# Shaping a minibinder against a MazF family protein

A histidine set among leucines on a helix is the landmark of this site, with a tryptophan and a serine-rich loop nearby. Our target is a MazF family transcriptional regulator from Candidatus Desulfobacillus denitrificans.

Here is the target: MTNSDDARIRSWDVVILPFPFTERNAAKVRPAVVVSSEALHGRAGKFFLAMITSAGHAPVEGDVGISDIETAGLPVDSRVRPSKLATVERSAFRKRIGTLPKADRLHVLSSLHRFLAS

And here is our starting minibinder, 83 residues long: DDDFEGMEPEMAMFLGTSLQLLELVEEELDEGPLSKKFKKEVIKILEEVKKSLEDYDRRKGIPKIGKEIIAYANYLLKRARNN

The two are predicted to dock like this:
């Protein structure tokens, strides 16, 4: 498969993937942000994702509001949920739709780090 | 050439995330003076990361790269406090 997305997936890319991740023809897709480092992507072929949820869902501790949903490629106010993580291979991604605003990245990493530390 | 080679996945994730966070903080410090509010936030985050790394080291031990990450956190704390 090739297209405008043949560039490598990078840290902070916002992607969409089927839910659950293993279903080939999932009726629903979910957005997520790549929170793993570039070194992990190249070495292990694995991506660490924090799921994204819309503002219509109840907030959960550690959620980080997305300051610019247009840059993230999202249609509605949304939050990154660092407490909801997945490890996937490149083949799990359907599409890259945007990038997490730079202003949100430190908050996402700080929240994620607190979950990983416990 | 990859300092995370052969590392347990959980440890690699924790140390890799720590390093990524520190690199982002360094980028912010390199871009110029921080606002008073953001500076306090950065210092608090760096202190939390350092404590978490040291606690992890006590519980599970960390390889040399992990100790280097702690040293990097200390360096960035000094920079942030002097910003």

The structures and binding effects we discuss may be plausible, but all are computed rather than measured.

At the start, the binder's first helix lies along the target's Leu106, Leu109, Leu112, His113 and Leu116, and its second helix adds contacts around Leu106 and Ser110. Each trial alters the running best, initially this design.

## 1. Ser18His

Ser18, on the binder's first helix, hydrogen-bonds to the target's His113. Set against the running best, the Ser18His variant is predicted to bind far more weakly. No reliable complex emerges, so we can only infer that a ring is too bulky where a small hydroxyl fits.

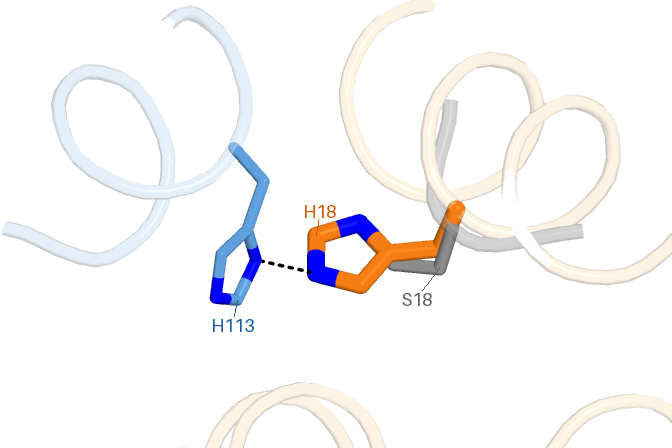
Ser18His beside the target's His113, with the old side chain gray, the new one orange and target residues blue. Dashes in these pictures mark polar contacts in a single prediction; the description keeps to bonds found in a majority of the models.

## 2. Gln20Asn and Val42Ala

The binder's Gln20, on the first helix, rests against the target's Ser37 and Leu109, while Val42, on the second, grazes Leu106. The computed effect of shortening both is strongly negative. The variant finds no convincing placement, and we cannot divide the blame.

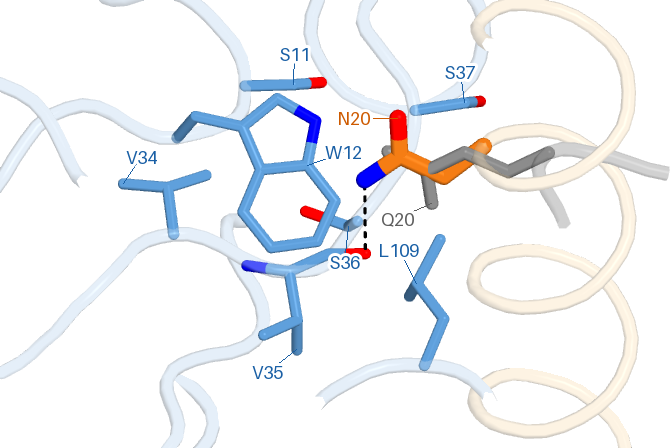
Gln20Asn with the target's Trp12, Val35, Ser36, Ser37 and Leu109.

## 3. Glu5Asp and Glu28Asp

Glu5, in the binder's opening loop, just reaches the target's Arg43, and Glu28, on the first helix, just reaches Lys102. Shortening both yields a binder expected to grip less firmly than the running best. The aspartates keep the charge and the same faint contacts, leaving the loss unexplained.

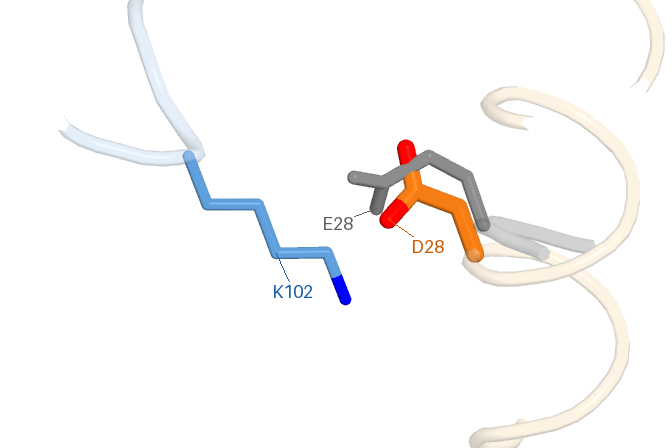
Glu28Asp near the target's Lys102.

## 4. Ile45Tyr

Ile45, on the binder's second helix, sits against the target's Leu106 and Ser110. For the Ile45Tyr variant, modelled binding deteriorates sharply. No dependable arrangement appears. Perhaps tyrosine's hydroxyl is hard to accommodate on this largely nonpolar patch.

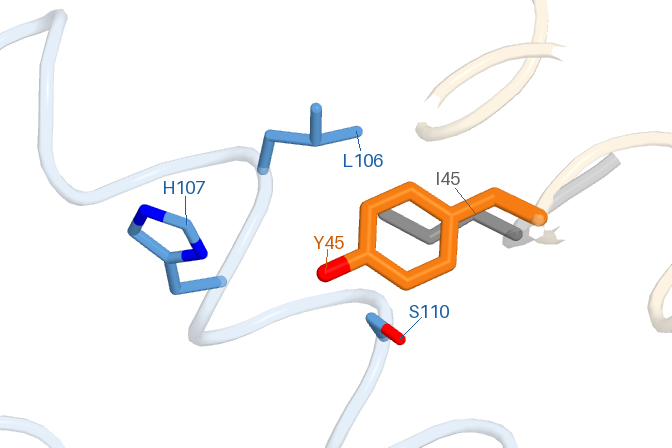
Ile45Tyr with the target's Leu106, His107 and Ser110.

## 5. Gln20Asn and Ile45Phe

Now we pair two familiar binder positions: Gln20, against the target's Ser37 and Leu109, and Ile45, against Leu106 and Ser110. Introducing Gln20Asn and Ile45Phe greatly raises predicted affinity, and this becomes the running best.

Look at how the binder shifts. Asn20 hydrogen-bonds to the target's backbone at Val35 and Ser37 and nestles against Ser36 and Phe48. Phe45 spans Leu106, Leu109, Ser110 and His113. The binder's Leu21 now meets Leu112 and His113, and its Glu23 hydrogen-bonds to Ser37, while its Met13 leaves Phe48 and Leu116 and its Phe14 leaves His113.

A short amide suits exposed backbone, and a flat ring can cover several side chains. The two plausibly support the new seating together, though this trial credits neither alone.

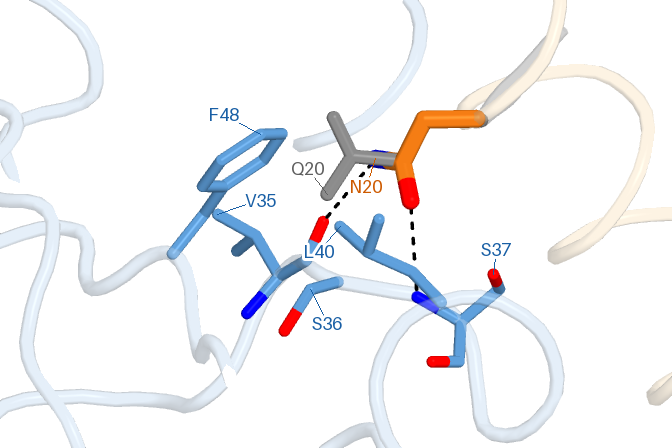
Gln20Asn, with the old binder laid onto the new pose, beside the target's Val35, Ser36, Ser37 and Phe48.

## 6. Leu21Val

Leu21, on the binder's first helix, lies against the target's Leu112 and His113. Compared with the running best, Leu21Val is computed to be far inferior. Valine touches Leu109 instead, and the binder's Phe14, Glu27 and Glu41 each lose a contact. It seems too short to do leucine's job.

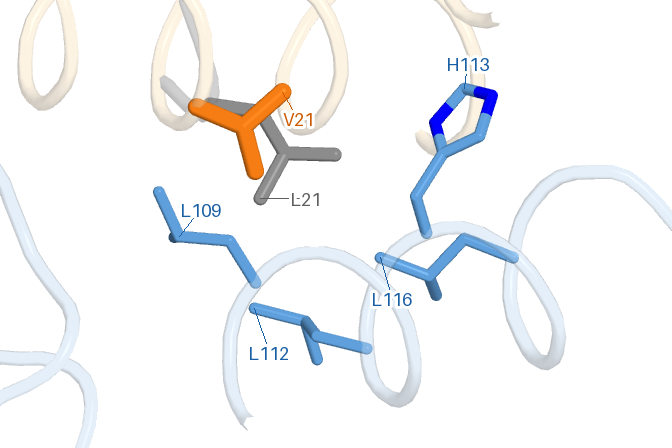
Leu21Val with the target's Leu109, Leu112, His113 and Leu116.

## 7. Met13Phe

Met13, early in the binder's first helix, has no steady partner on the target. The predicted effect of Met13Phe is strongly negative, with no trustworthy complex. The contacts do not explain this, although a rigid ring might disturb the binder's own packing.

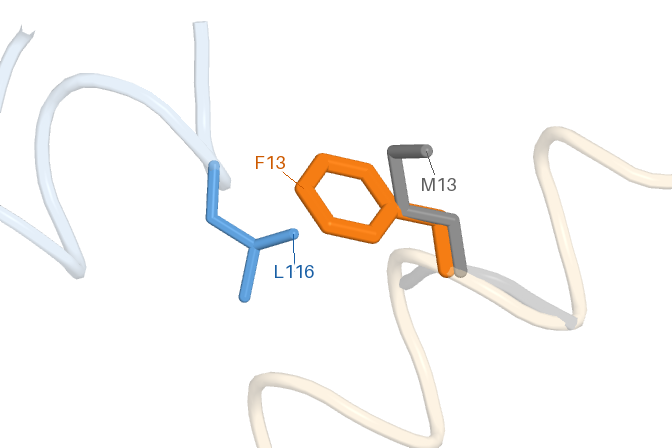
Met13Phe, with the variant laid onto the earlier design's pose, near the target's Leu116.

## 8. Glu41Lys and Phe45Met

On the binder's second helix, Glu41 leans on the target's Leu106, and Phe45 covers the patch from Leu106 to His113. Glu41Lys with Phe45Met yields a binder expected to grip far less firmly. We get no credible placement. Reversing a charge or losing the ring could each be responsible.

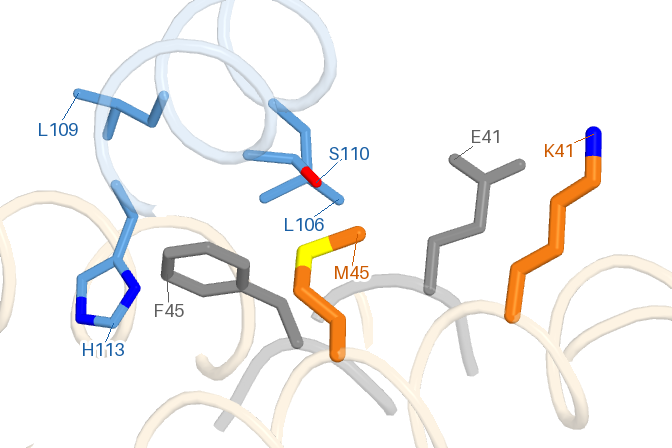
Phe45Met and Glu41Lys with the target's Leu106, Leu109, Ser110 and His113.

## 9. Glu28Leu

The binder's Glu28 now hydrogen-bonds to the target's Trp12 and forms a salt bridge with Arg105. For the Glu28Leu variant, predicted binding improves, and we carry it forward.

Yet leucine makes no steady target contact, and the binder's Glu41 loses its touch on Leu106, so contacts cannot account for the gain. Leucine may stabilize the helix, or the acid's bonds may not have repaid the cost of shedding water.

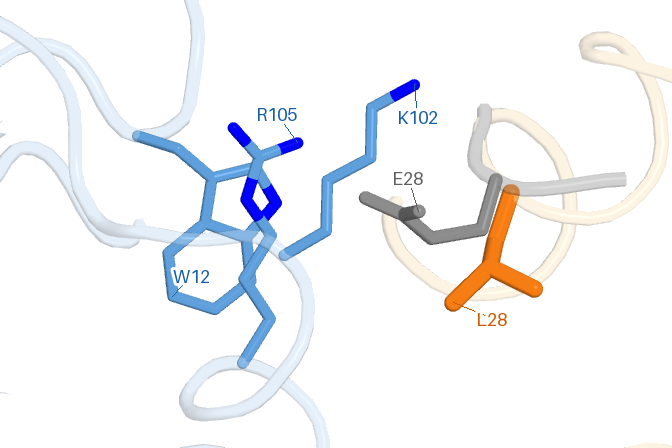
Glu28Leu with the target's Trp12, Lys102 and Arg105.

## 10. Val42Ala

The binder's Val42 only brushes the target's Leu106. Introducing Val42Ala alone keeps modelled affinity about the same, and the running best stands. Alanine also brushes Leu106; the binder's Leu28 takes up that leucine as Phe45 releases it, and Glu31 gains a salt bridge with the target's Arg105. In this design, valine's extra bulk apparently matters little.

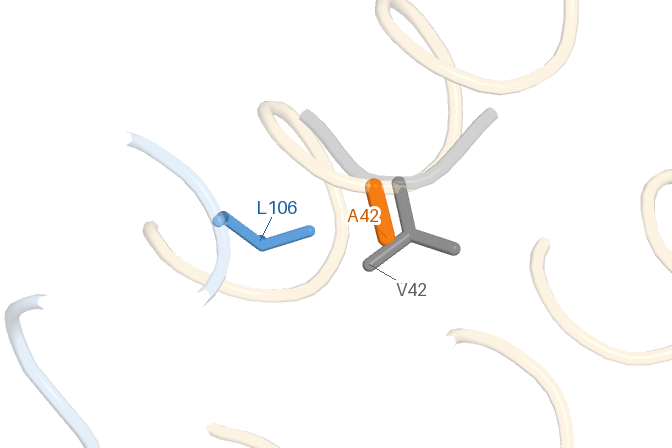
Val42Ala beside the target's Leu106.

## 11. Leu24Phe

Leu24, on the binder's first helix, tucks among the target's Trp12, Ser36, Ser37 and Leu109. Against the running best, Leu24Phe is predicted to bind far more poorly. No convincing complex forms, which suggests a hollow that leucine fills and a ring overcrowds.

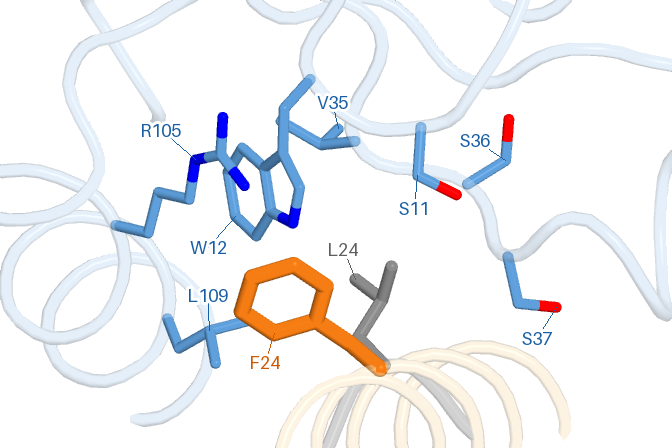
Leu24Phe, with the variant laid onto the earlier design's pose, among the target's Trp12, Ser36, Ser37 and Leu109.

## 12. Asn20Gln and Phe45Val

The binder's Asn20 holds the target's backbone at Val35 and Ser37, while Phe45 spreads from Leu106 to His113. The computed effect of Asn20Gln with Phe45Val is strongly negative.

Glutamine keeps the Val35 bond but loses the one to Ser37, and valine reaches only Leu106 and Ser110. The binder slides toward its original seating: its Met13 and Phe14 recover old contacts as its Leu21 and Glu23 lose newer ones. That fits the idea that positions 20 and 45 set the pose, without separating their roles.

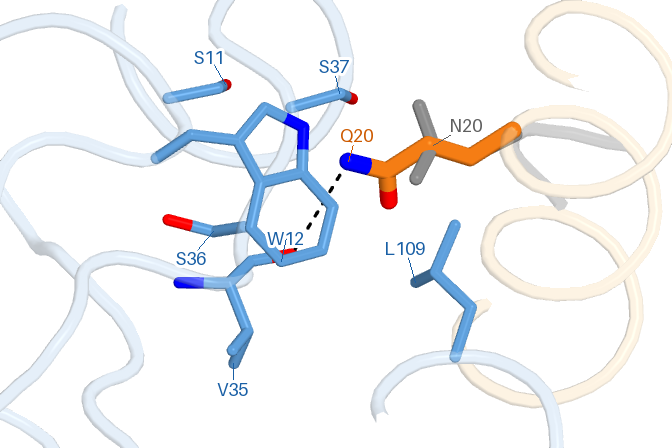
Asn20Gln, with the old binder laid onto the new pose, beside the target's Val35, Ser36, Ser37 and Leu109.

## 13. Phe45Asn

Here the binder's Phe45, lying on the target's Leu106, Leu109, Ser110 and His113, changes alone. Phe45Asn yields a binder predicted to hold on far less firmly.

Asparagine touches Leu106 and hydrogen-bonds to Ser110, but the pose moves, and the binder's Asn20 loses Phe48 and the Ser37 backbone. So the ring appears to help position the other helix too, a job one hydrogen bond cannot do.

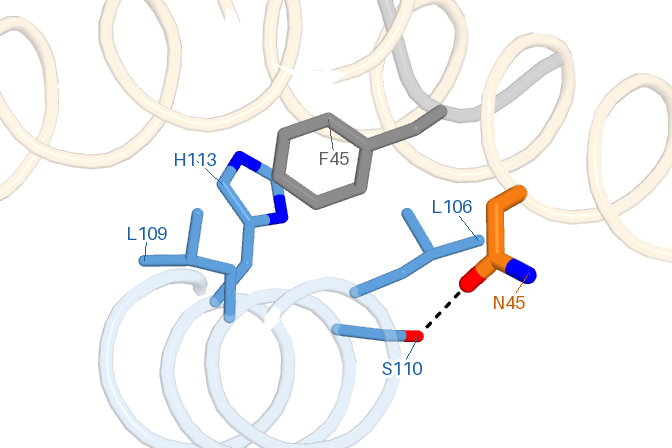
Phe45Asn with the target's Leu106, Leu109, Ser110 and His113.

## 14. Phe45Leu

This replacement of the binder's Phe45 keeps a nonpolar side chain over the same four target residues. For Phe45Leu, computed binding falls steeply, and no reliable placement emerges. Hydrophobicity alone seems insufficient; the ring's breadth probably matters.

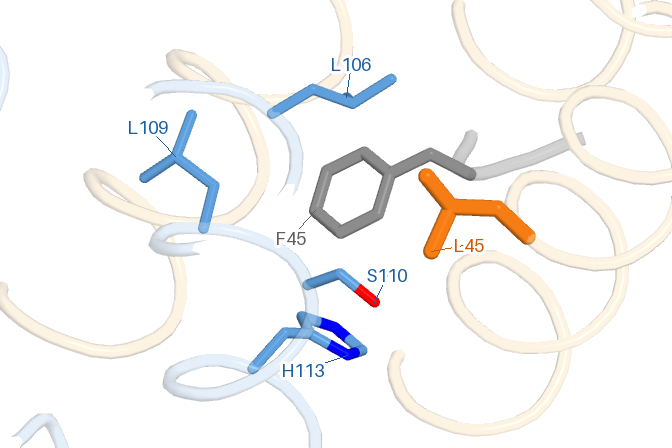
Phe45Leu with the target's Leu106, Leu109, Ser110 and His113.

## 15. Glu27Pro

Glu27, on the binder's first helix, hydrogen-bonds to the target's Ser11 and the backbone of Glu38 and touches Ser37, but sits near Glu38's negative charge. Introducing Glu27Pro leaves predicted affinity roughly unchanged, so we keep glutamate.

Proline has no steady partner; the binder's Val25 gains Leu109, and its Phe45 loses His113. Relief from repulsion may offset the lost bonds and proline's usual strain on a helix.

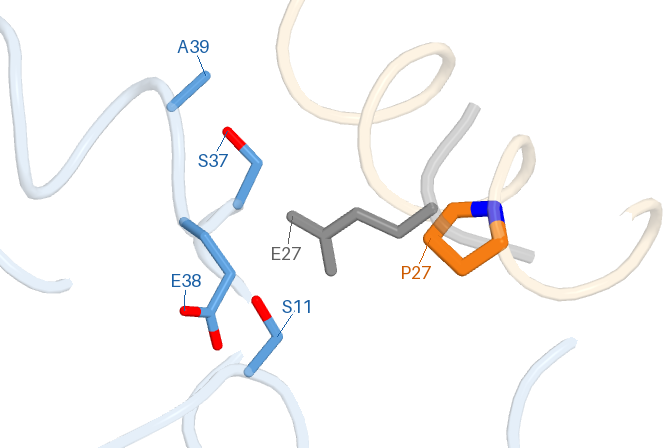
Glu27Pro with the target's Ser11, Ser37, Glu38 and Ala39.

## 16. Leu21Val

We revisit the binder's Leu21, still against the target's Leu112 and His113, now with Leu28 present. Set against the running best, Leu21Val is again far inferior in modelled binding. Valine once more settles for Leu109, and the binder's Phe14 loses Leu116, reinforcing the inference that reach matters here.

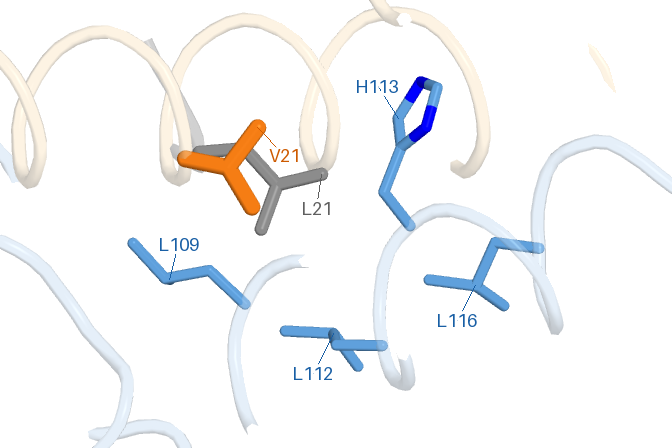
Leu21Val with the target's Leu109, Leu112, His113 and Leu116.

## 17. Thr17Gly

Thr17, on the binder's first helix, presses against the target's Leu116. The predicted effect of Thr17Gly is positive, and it becomes the running best. Glycine scarcely touches Leu116, so no new contact explains the gain. Removing a branched side chain may let the helix settle more comfortably.

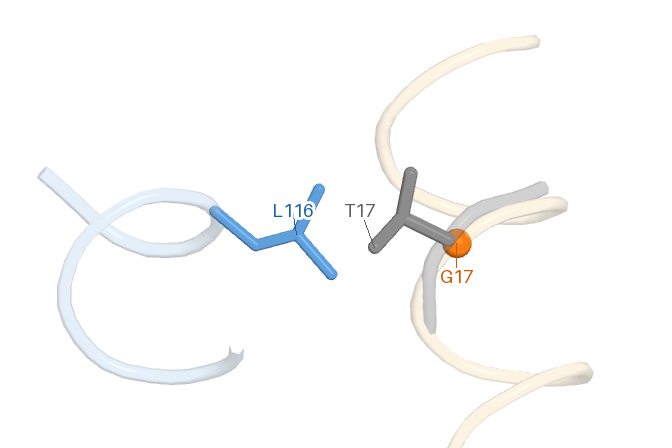
Thr17Gly beside the target's Leu116.

## What the target wants

The best design overall carries Thr17Gly, Gln20Asn, Glu28Leu and Ile45Phe. It is predicted to bind far better than the start, with a confidently modelled interface.

Here is its sequence: DDDFEGMEPEMAMFLGGSLNLLELVEELLDEGPLSKKFKKEVIKFLEEVKKSLEDYDRRKGIPKIGKEIIAYANYLLKRARNN

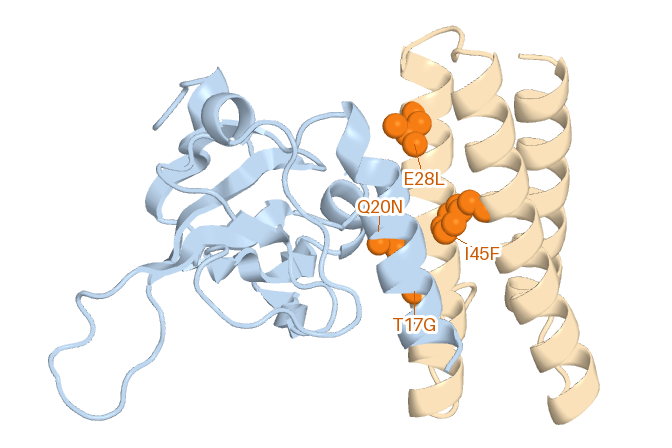
The final complex, with the target pale blue, the binder pale orange and side chains that differ from the start as orange spheres.

The predictions favor phenylalanine at binder position 45, covering the target's Leu106, Leu109, Ser110 and His113, paired with a short amide at 20 for the backbone of Val35 and Ser37. They favor leucine at 21, to reach Leu112 and His113, and at 24, beside Trp12. Glycine is preferred to threonine at 17, and leucine to glutamate at 28, for less certain reasons.

Around this core, the binder's Phe14, Phe38 and Val49 add packing and its Ser52 hydrogen-bonds to His113, while its Glu23 pairs with the target's Arg43 and its Glu31 with Lys102 and Arg105. None of these is tested directly. Binder positions 27 and 42 tolerate the single replacements tried.

The predictions argue against rings at 13, 18 and 24, valine at 21, and trading the phenylalanine at 45 for something smaller or polar. Above all, they favor side chains whose size and shape keep both helices seated together.